# Fitting a minibinder to a bacterial four-helix bundle

How can a small protein hold a helical surface that mixes charges with greasy patches? This site on a bacterial four-helix bundle protein sets acidic side chains among alanines, glycines and other hydrophobic or polar residues. A binder must cover that surface while repaying each polar group for the water it loses.

Target sequence: MGEQIKSAKDLRVYKRAYDLSMEIFTISKTWPAEEKFSLTDQIRRSSRSVCANLREAWAKRRYEAHFVSKLTDADGETAETDTWLDYALDCGYIVADEHARLTEENRAVGSMLGSMLNNPQPFVIKKQ

The starting minibinder has 64 residues and presents two helices: SLKYLLYYLRRLLRALARAEARAKKYGKESKGNPEAKDNYELYKELIKELKKDIKKVIKAIAKS

Computed backbone of the complex, before any changes:
Amino acid sequence: MGEQIKSAKDLRVYKRAYDLSMEIFTISKTWPAEEKFSLTDQIRRSSRSVCANLREAWAKRRYEAHFVSKLTDADGETAETDTWLDYALDCGYIVADEHARLTEENRAVGSMLGSMLNNPQPFVIKKQ
Amino acid sequence: SLKYLLYYLRRLLRALARAEARAKKYGKESKGNPEAKDNYELYKELIKELKKDIKKVIKAIAKS
Repeated sequence: MGEQIKSAKDLRVYKRAYDLSMEIFTISKTWPAEEKFSLTDQIRRSSRSVCANLREAWAKRRYEAHFVSKLTDADGETAETDTWLDYALDCGYIVADEHARLTEENRAVGSMLGSMLNNPQPFVIKKQ
Repeated sequence: SLKYLLYYLRRLLRALARAEARAKKYGKESKGNPEAKDNYELYKELIKELKKDIKKVIKAIAKS
């Protein structure tokens, strides 16, 4: 039996995705200025979009398919973030230990999204 | 990485299989049931999006 969930912000996946996006913001402050409108912008956008899509999914949970569609978008954003983390490593902006930790956390978010996608019914608002 | 792309491809293929099964279910239920019809149409759109995403991932795997 899980804790009572009153808003999207109370979801464990939301909390983890939010914290990851803030960590990415913090570490990317030191990346070269030429990345400001390229890699830095892209990774901040994708990591933040996970939470934005979770909020939208929560607002649209009246219909199973809407909820699932927005969670699918969130999952796509985790995949995009994984790609940008690979580039950050290959460009030398983060070290191997940092990359491993950030990708592990990002993939945990993806796994939690996967569980919700597999069984969305507990989250969907039922008509009585 | 290639390892992650293969993992993500497997997740997308599972998601496609689930979306197709759910569309079939709601399609059968849709006569006289507006909510089932709405879910059917929404899952059909999701199937299109998933197929597009799968193609992108396959291209990315082929390039790696």

All structures and binding effects here are computed predictions, not measurements. Each round mutates the best design so far and is compared with it. Mutated residues belong to the binder, and the partners they contact belong to the target.

## Round 1: Ser1Tyr

The backbone of Ser1, at the binder's tip, hydrogen-bonds to the target's Asp86. Is Ser1Tyr expected to enhance or reduce affinity?

Prediction: Expected to reduce it greatly. The backbone bond moves to Tyr87. The binder's Tyr4 trades Asp82 and Arg107 for Glu80 and Thr83, suggesting that the bulky ring displaces this end of the first helix. The starting design stays.

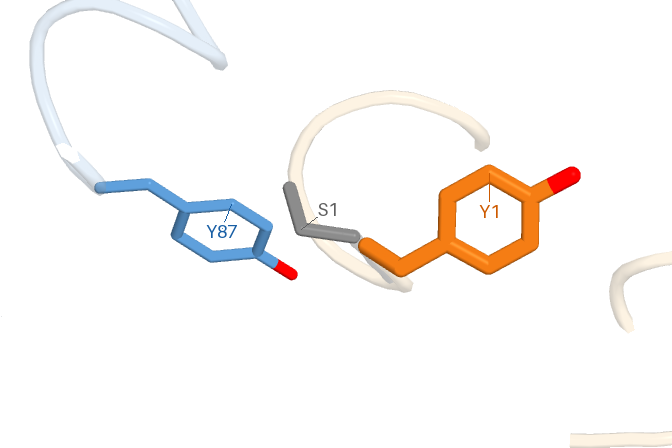
Ser1Tyr near the target's Tyr87, with the old binder laid onto the new pose: old side chain gray, new orange, target residues blue. Each close-up shows one of several predicted models, with close polar atoms joined by dashes; only those that persist from model to model count as bonds in the text.

## Round 2: Tyr8Arg + Arg11Lys + Asp38Glu

On the first helix, Tyr8 rests against Ala79, while Arg11 forms a salt bridge with Asp75 and hydrogen-bonds to Gly110's backbone. On the second, Asp38 hydrogen-bonds to Tyr63. How would you rate this combination?

Prediction: Beneficial to binding, most likely. Arg8 keeps Ala79 and adds a salt bridge to Asp75. Lys11 preserves the arginine's polar bonds, and Glu38 leans on Tyr63. Extra positive charge beside Asp75 plausibly helps, though no mutation is isolated. All three carry forward.

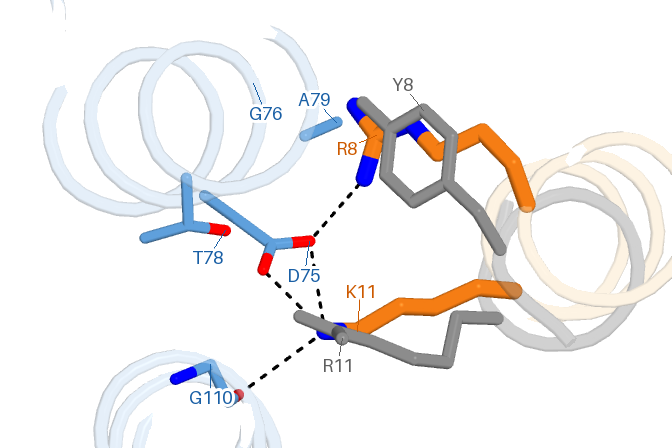
Arg11Lys and Tyr8Arg with the target's Asp75, Ala79 and Gly110.

## Round 3: Leu50Tyr

Leu50, on the second helix, only grazes Thr72. True or false: Leu50Tyr weakens binding.

Prediction: True, modelled binding weakens. Tyr50 settles against Thr72, but the binder's Leu46 loses that partner, and contacts shuffle along the first helix. The ring may displace existing packing. Leucine stays.

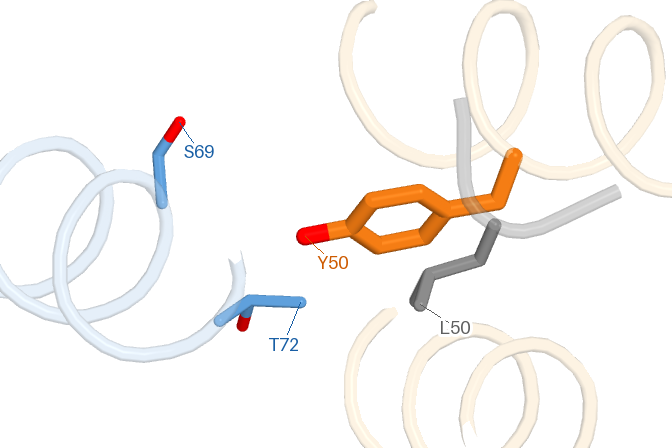
Leu50Tyr beside the target's Ser69 and Thr72.

## Round 4: Arg8Asn + Arg18Lys + Tyr26His

Along the first helix, Arg8 pairs with Asp75 and touches Ala79, Arg18 lies against Asn118, and Tyr26 covers and hydrogen-bonds to Glu64. Does binding get worse or better with this variant?

Prediction: Much worse, most likely. Lys18 still reaches Asn118, but Asn8 loses the salt bridge and His26 scarcely meets Glu64. Shorter side chains apparently leave both acids less well partnered, although their separate costs are unknown. The variant is dropped.

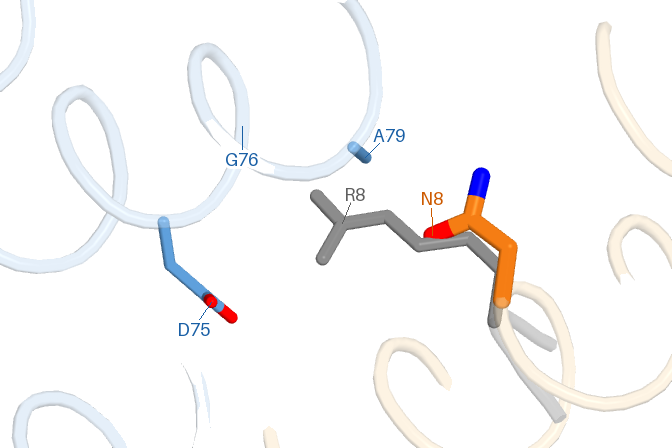
Arg8Asn near the target's Asp75, Gly76 and Ala79.

## Round 5: Glu35Ile + Asn39Trp + Leu46Arg

On the second helix, Glu35 and Asn39 touch Tyr63, and Asn39 hydrogen-bonds to the backbone of Glu64 and Ala65. Leu46 covers Ser69 and Thr72. Do these mutations reduce affinity?

Prediction: Yes, predicted affinity falls sharply. No reliable binding arrangement emerges, so new contacts are unknown. Tryptophan may be too large for the asparagine's place, and arginine may suit the leucine's patch poorly. None is kept.

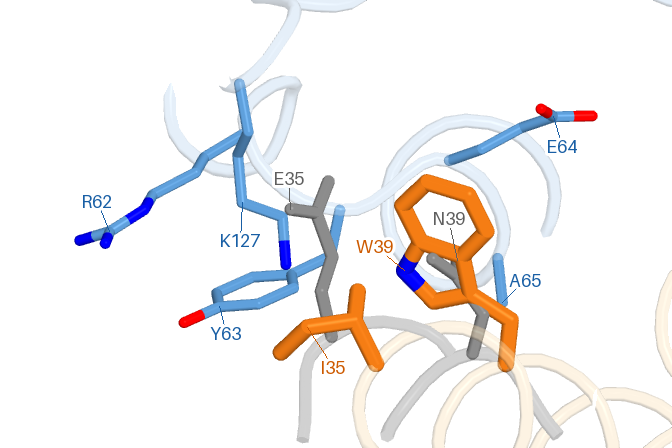
Asn39Trp and Glu35Ile near the target's Arg62, Tyr63, Glu64, Ala65 and Lys127.

## Round 6: Tyr26Arg + Glu35Leu + Tyr43Ile

Tyr26 and Tyr43 hydrogen-bond to Glu64 from different helices. Tyr43 also covers Ala65 and Val68, while Glu35 touches Tyr63. Does this combination make the binder less effective?

Prediction: Yes, it is expected to bind far less effectively. Its placement on the target is uncertain. Removing both tyrosines around Glu64 is a plausible cause, but the change at position 35 could contribute. The variant is set aside.

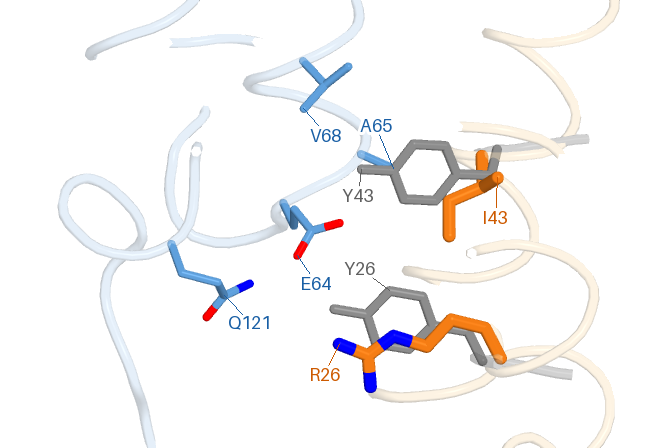
Tyr43Ile and Tyr26Arg, laid onto the earlier design's pose, near the target's Glu64, Ala65, Val68 and Gln121.

## Round 7: Arg18Phe + Asn39Ile + Leu46Gln

Arg18 touches Asn118, Asn39 bonds to the backbone of Glu64 and Ala65, and Leu46 lies over Ser69 and Thr72. Should these mutations enhance or reduce affinity?

Prediction: Expected to reduce it greatly, with no dependable model of the complex. Isoleucine's side chain cannot hydrogen-bond, and glutamine makes a hydrophobic contact polar. Either could matter, as could Phe18. All are discarded.

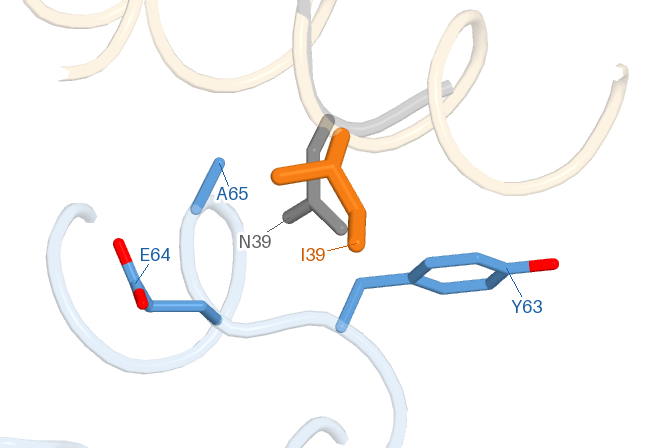
Asn39Ile, laid onto the earlier design's pose, beside the target's Tyr63, Glu64 and Ala65.

## Round 8: Ala15Tyr

Ala15, midway along the first helix, makes no consistent target contact. How would you rate Ala15Tyr?

Prediction: Beneficial to binding, most likely. Tyr15 lies against Leu117 and Asp75 and hydrogen-bonds to the latter. The binder's Arg18 also gains a hydrogen bond to Asn118. The ring appears to fill space that alanine leaves empty, and it joins the best design so far.

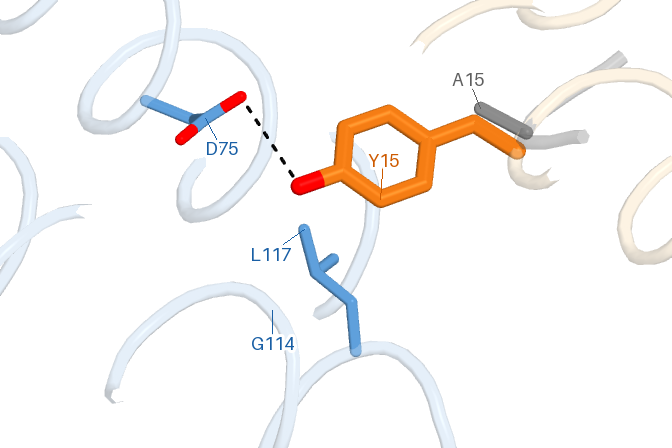
Ala15Tyr with the target's Asp75, Gly114 and Leu117.

## Round 9: Asn39Asp

Asn39 touches Tyr63 and bonds to the backbone of Glu64 and Ala65. True or false: the similarly shaped Asn39Asp makes a weaker binder.

Prediction: True, computed binding is weaker. Asp39 keeps those interactions and also touches Ala65, so contacts alone do not explain the loss. A partly buried negative charge near the target's Glu64 may be costly. Asparagine stays.

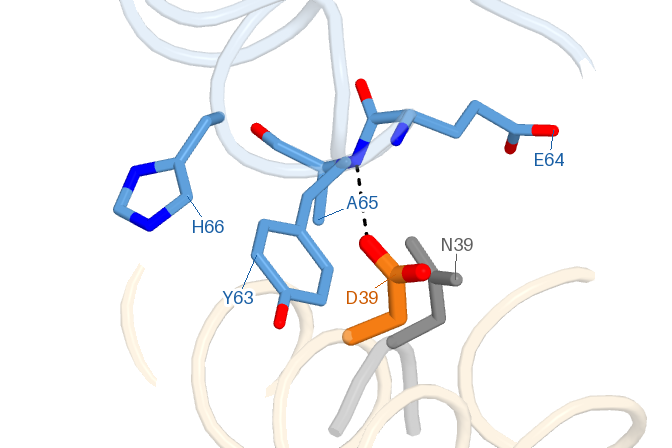
Asn39Asp beside the target's Tyr63, Glu64, Ala65 and His66.

## Round 10: Arg18Val + Glu35Asp + Leu42Gly

Arg18 hydrogen-bonds to Asn118. On the second helix, Glu35 touches Tyr63 and Lys127, and Leu42 rests on Ala65 and His66. Does shortening all three make binding worse or better?

Prediction: Better, most likely. Val18 and Gly42 hardly reach the target, but Asp35 forms salt bridges with Arg62 and Lys127 and hydrogen-bonds to Tyr63. The binder's Glu38 gains a hydrogen bond to His66, perhaps using room the leucine vacates. These polar gains may outweigh the lost contacts, though credit belongs to the set. All three carry forward.

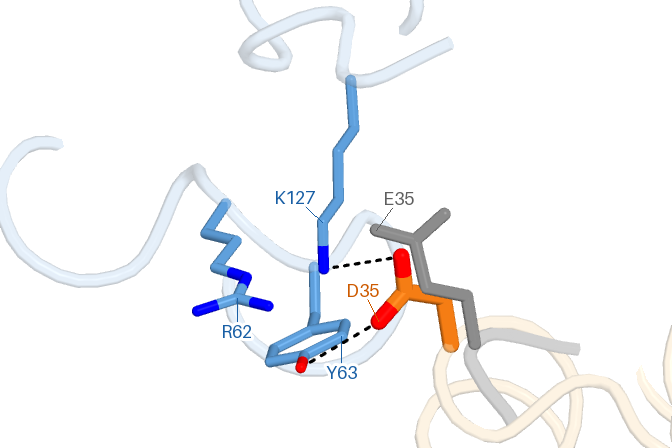
Glu35Asp with the target's Arg62, Tyr63 and Lys127.

## Round 11: Tyr7Trp + Lys25Tyr + Asn39Asp

Tyr7 and Lys25, on the first helix, have no regular target partner. Asn39 touches Tyr63 and Ala65 and maintains its backbone bonds. Does this combination reduce affinity?

Prediction: Yes, modelled affinity drops. Trp7 just brushes Arg107, Tyr25 finds no partner, and Asp39 keeps the bonds while pressing against Glu64. Round 9 makes the aspartate the likeliest cause. The variant is dropped.

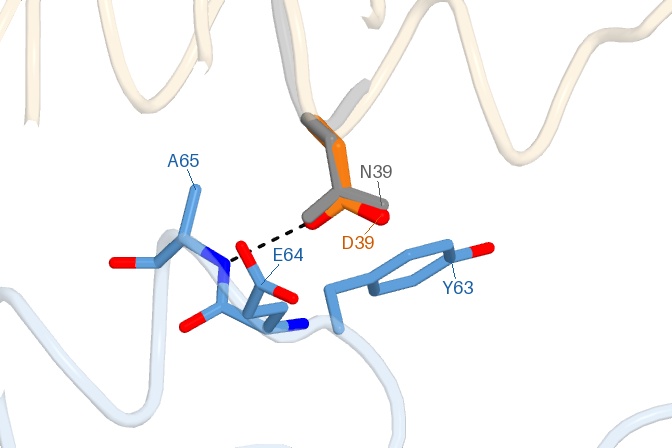
Asn39Asp near the target's Tyr63, Glu64 and Ala65.

## Round 12: Ala21Lys

Ala21 sits on the first helix without engaging the target. Does Ala21Lys make the binder less effective?

Prediction: No, it is expected to bind about equally well. Lys21 also finds no partner, so its charge presumably stays in water. Alanine remains.

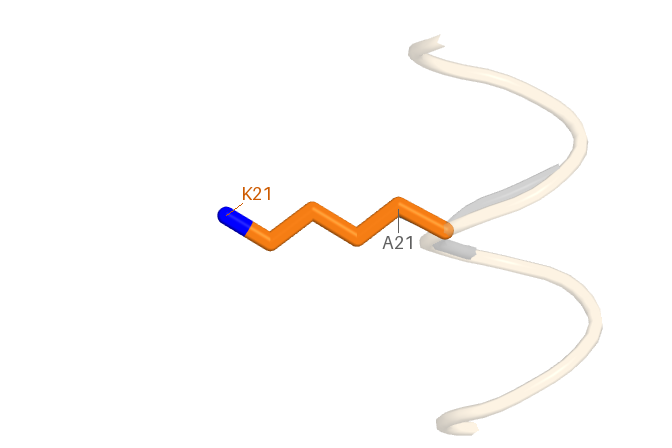
Ala21Lys, with no target residue close enough to draw.

## Round 13: Arg14Ser

Arg14, on the first helix, only skims Asn118. Is Arg14Ser expected to enhance or reduce affinity?

Prediction: Expected to do neither. Ser14 loses that marginal contact, which apparently contributes little. Arginine remains.

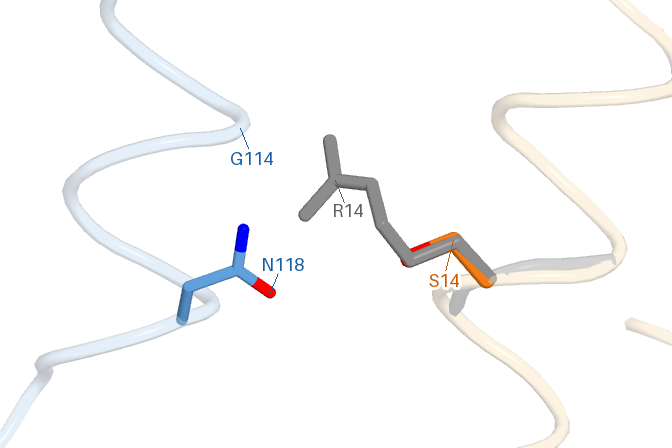
Arg14Ser near the target's Gly114 and Asn118.

## Round 14: Ile58Lys

Ile58 lies late in the second helix, clear of the target. How would you rate Ile58Lys?

Prediction: Neutral for binding, most likely. Lys58 is likewise out of reach, which probably explains the indifference. Isoleucine stays.

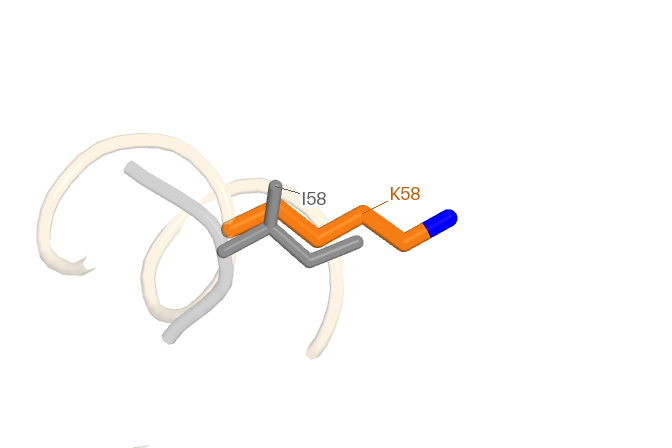
Ile58Lys, with no target residue near enough to show.

## Round 15: Leu50Tyr

In the best design so far, Leu50 now has no lasting target contact. True or false: Leu50Tyr weakens binding in this setting.

Prediction: False; predicted binding barely shifts. Tyr50 touches and hydrogen-bonds to Thr72. The binder's Leu46 keeps its partners this time and adds Val68, while Asn39 loses Tyr63. Comparison with round 3 suggests that the ring's effect depends on its surroundings. Leucine is retained.

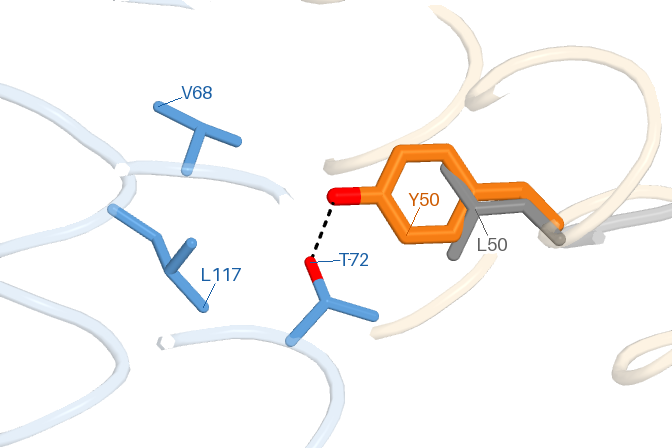
Leu50Tyr with the target's Val68, Thr72 and Leu117.

## Round 16: Tyr15Leu

Tyr15 hydrogen-bonds to Asp75 and lies against Asp75, Gly114 and Leu117. Does binding get worse or better with Tyr15Leu?

Prediction: Most likely neither. Leu15 holds only Leu117, while the binder's Ser1 regains its backbone bond to Asp86. Together with round 8, this suggests that hydrophobic bulk against Leu117 matters more than the hydroxyl. Tyrosine stays.

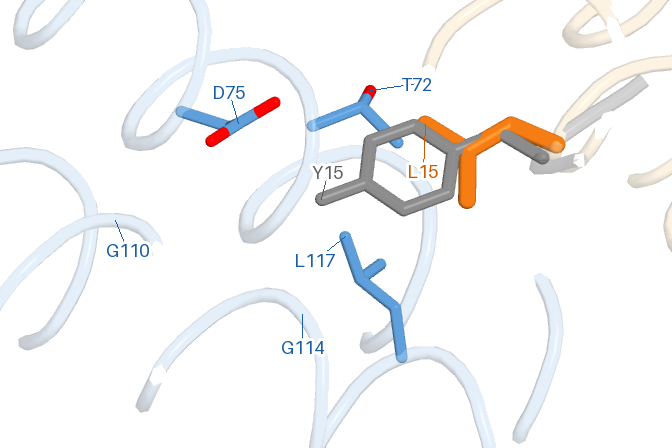
Tyr15Leu near the target's Asp75, Gly114 and Leu117.

## Round 17: Tyr7Trp + Asn39Asp + Leu50Tyr

Tyr7 and Leu50 lack consistent partners, while Asn39 bonds to the backbone of Glu64 and Ala65. Do these mutations reduce affinity?

Prediction: Yes, computed affinity falls. Trp7 grazes Ser111, Tyr50 hydrogen-bonds to Thr72, and the binder's Lys11 loses its packing against Asp75. Asp39 keeps its bonds but again presses against Glu64. Since Leu50Tyr alone is neutral here, suspicion returns to the aspartate. The variant is not adopted.

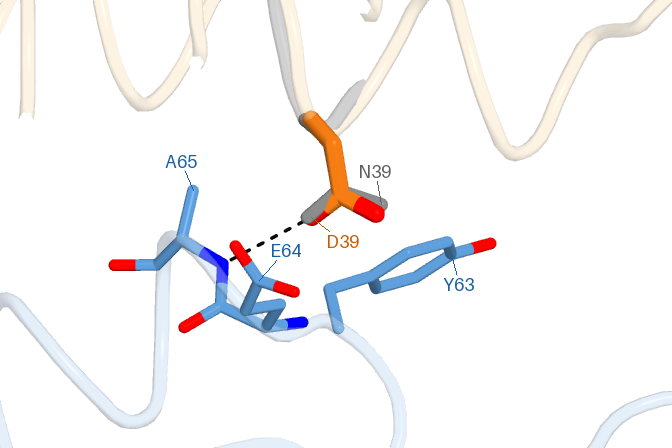
Asn39Asp alongside the target's Tyr63, Glu64 and Ala65.

## What this target wants from a binder

The best design overall comes from round 10 and carries Tyr8Arg + Arg11Lys + Ala15Tyr + Arg18Val + Glu35Asp + Asp38Glu + Leu42Gly. It is predicted to bind far better than the starting design, with a confidently modelled interface.

Final sequence: SLKYLLYRLRKLLRYLAVAEARAKKYGKESKGNPDAKENYEGYKELIKELKKDIKKVIKAIAKS

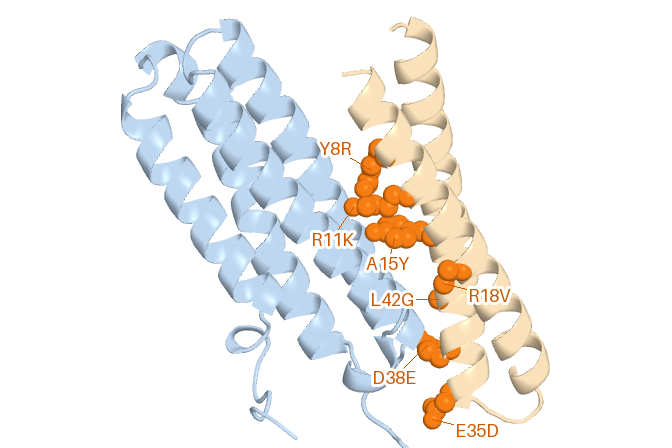
The final complex, with the target pale blue, the binder pale orange and side chains that differ from the start as orange spheres.

On the binder's first helix, the predictions favor positive side chains at positions 8 and 11 facing the target's Asp75, and a sizeable hydrophobic one at 15 against Leu117. The binder's Tyr4, never mutated, covers Ala79, Asp82 and Arg107. Its Arg22, also untested, joins Tyr26 and Tyr43 around the target's Glu64.

On the second helix, they favor aspartate at 35 between the target's Arg62 and Lys127, glutamate at 38 beside His66, neutral asparagine at 39 against the backbone, and leucine at 46 over Ser69 and Thr72. Small residues at binder positions 18 and 42 fit this arrangement. Much of this evidence comes from combined mutations, so individual contributions remain uncertain.

The predictions disfavor tyrosine at binder position 1, aspartate at 39, and combinations that remove the tyrosines around Glu64 or replace both Asn39 and Leu46. The mutations tried at 14, 21, 50 and 58 bring no predicted gain. One possible repulsion remains unexplored: the binder's Glu49 sits close to the target's Asp73.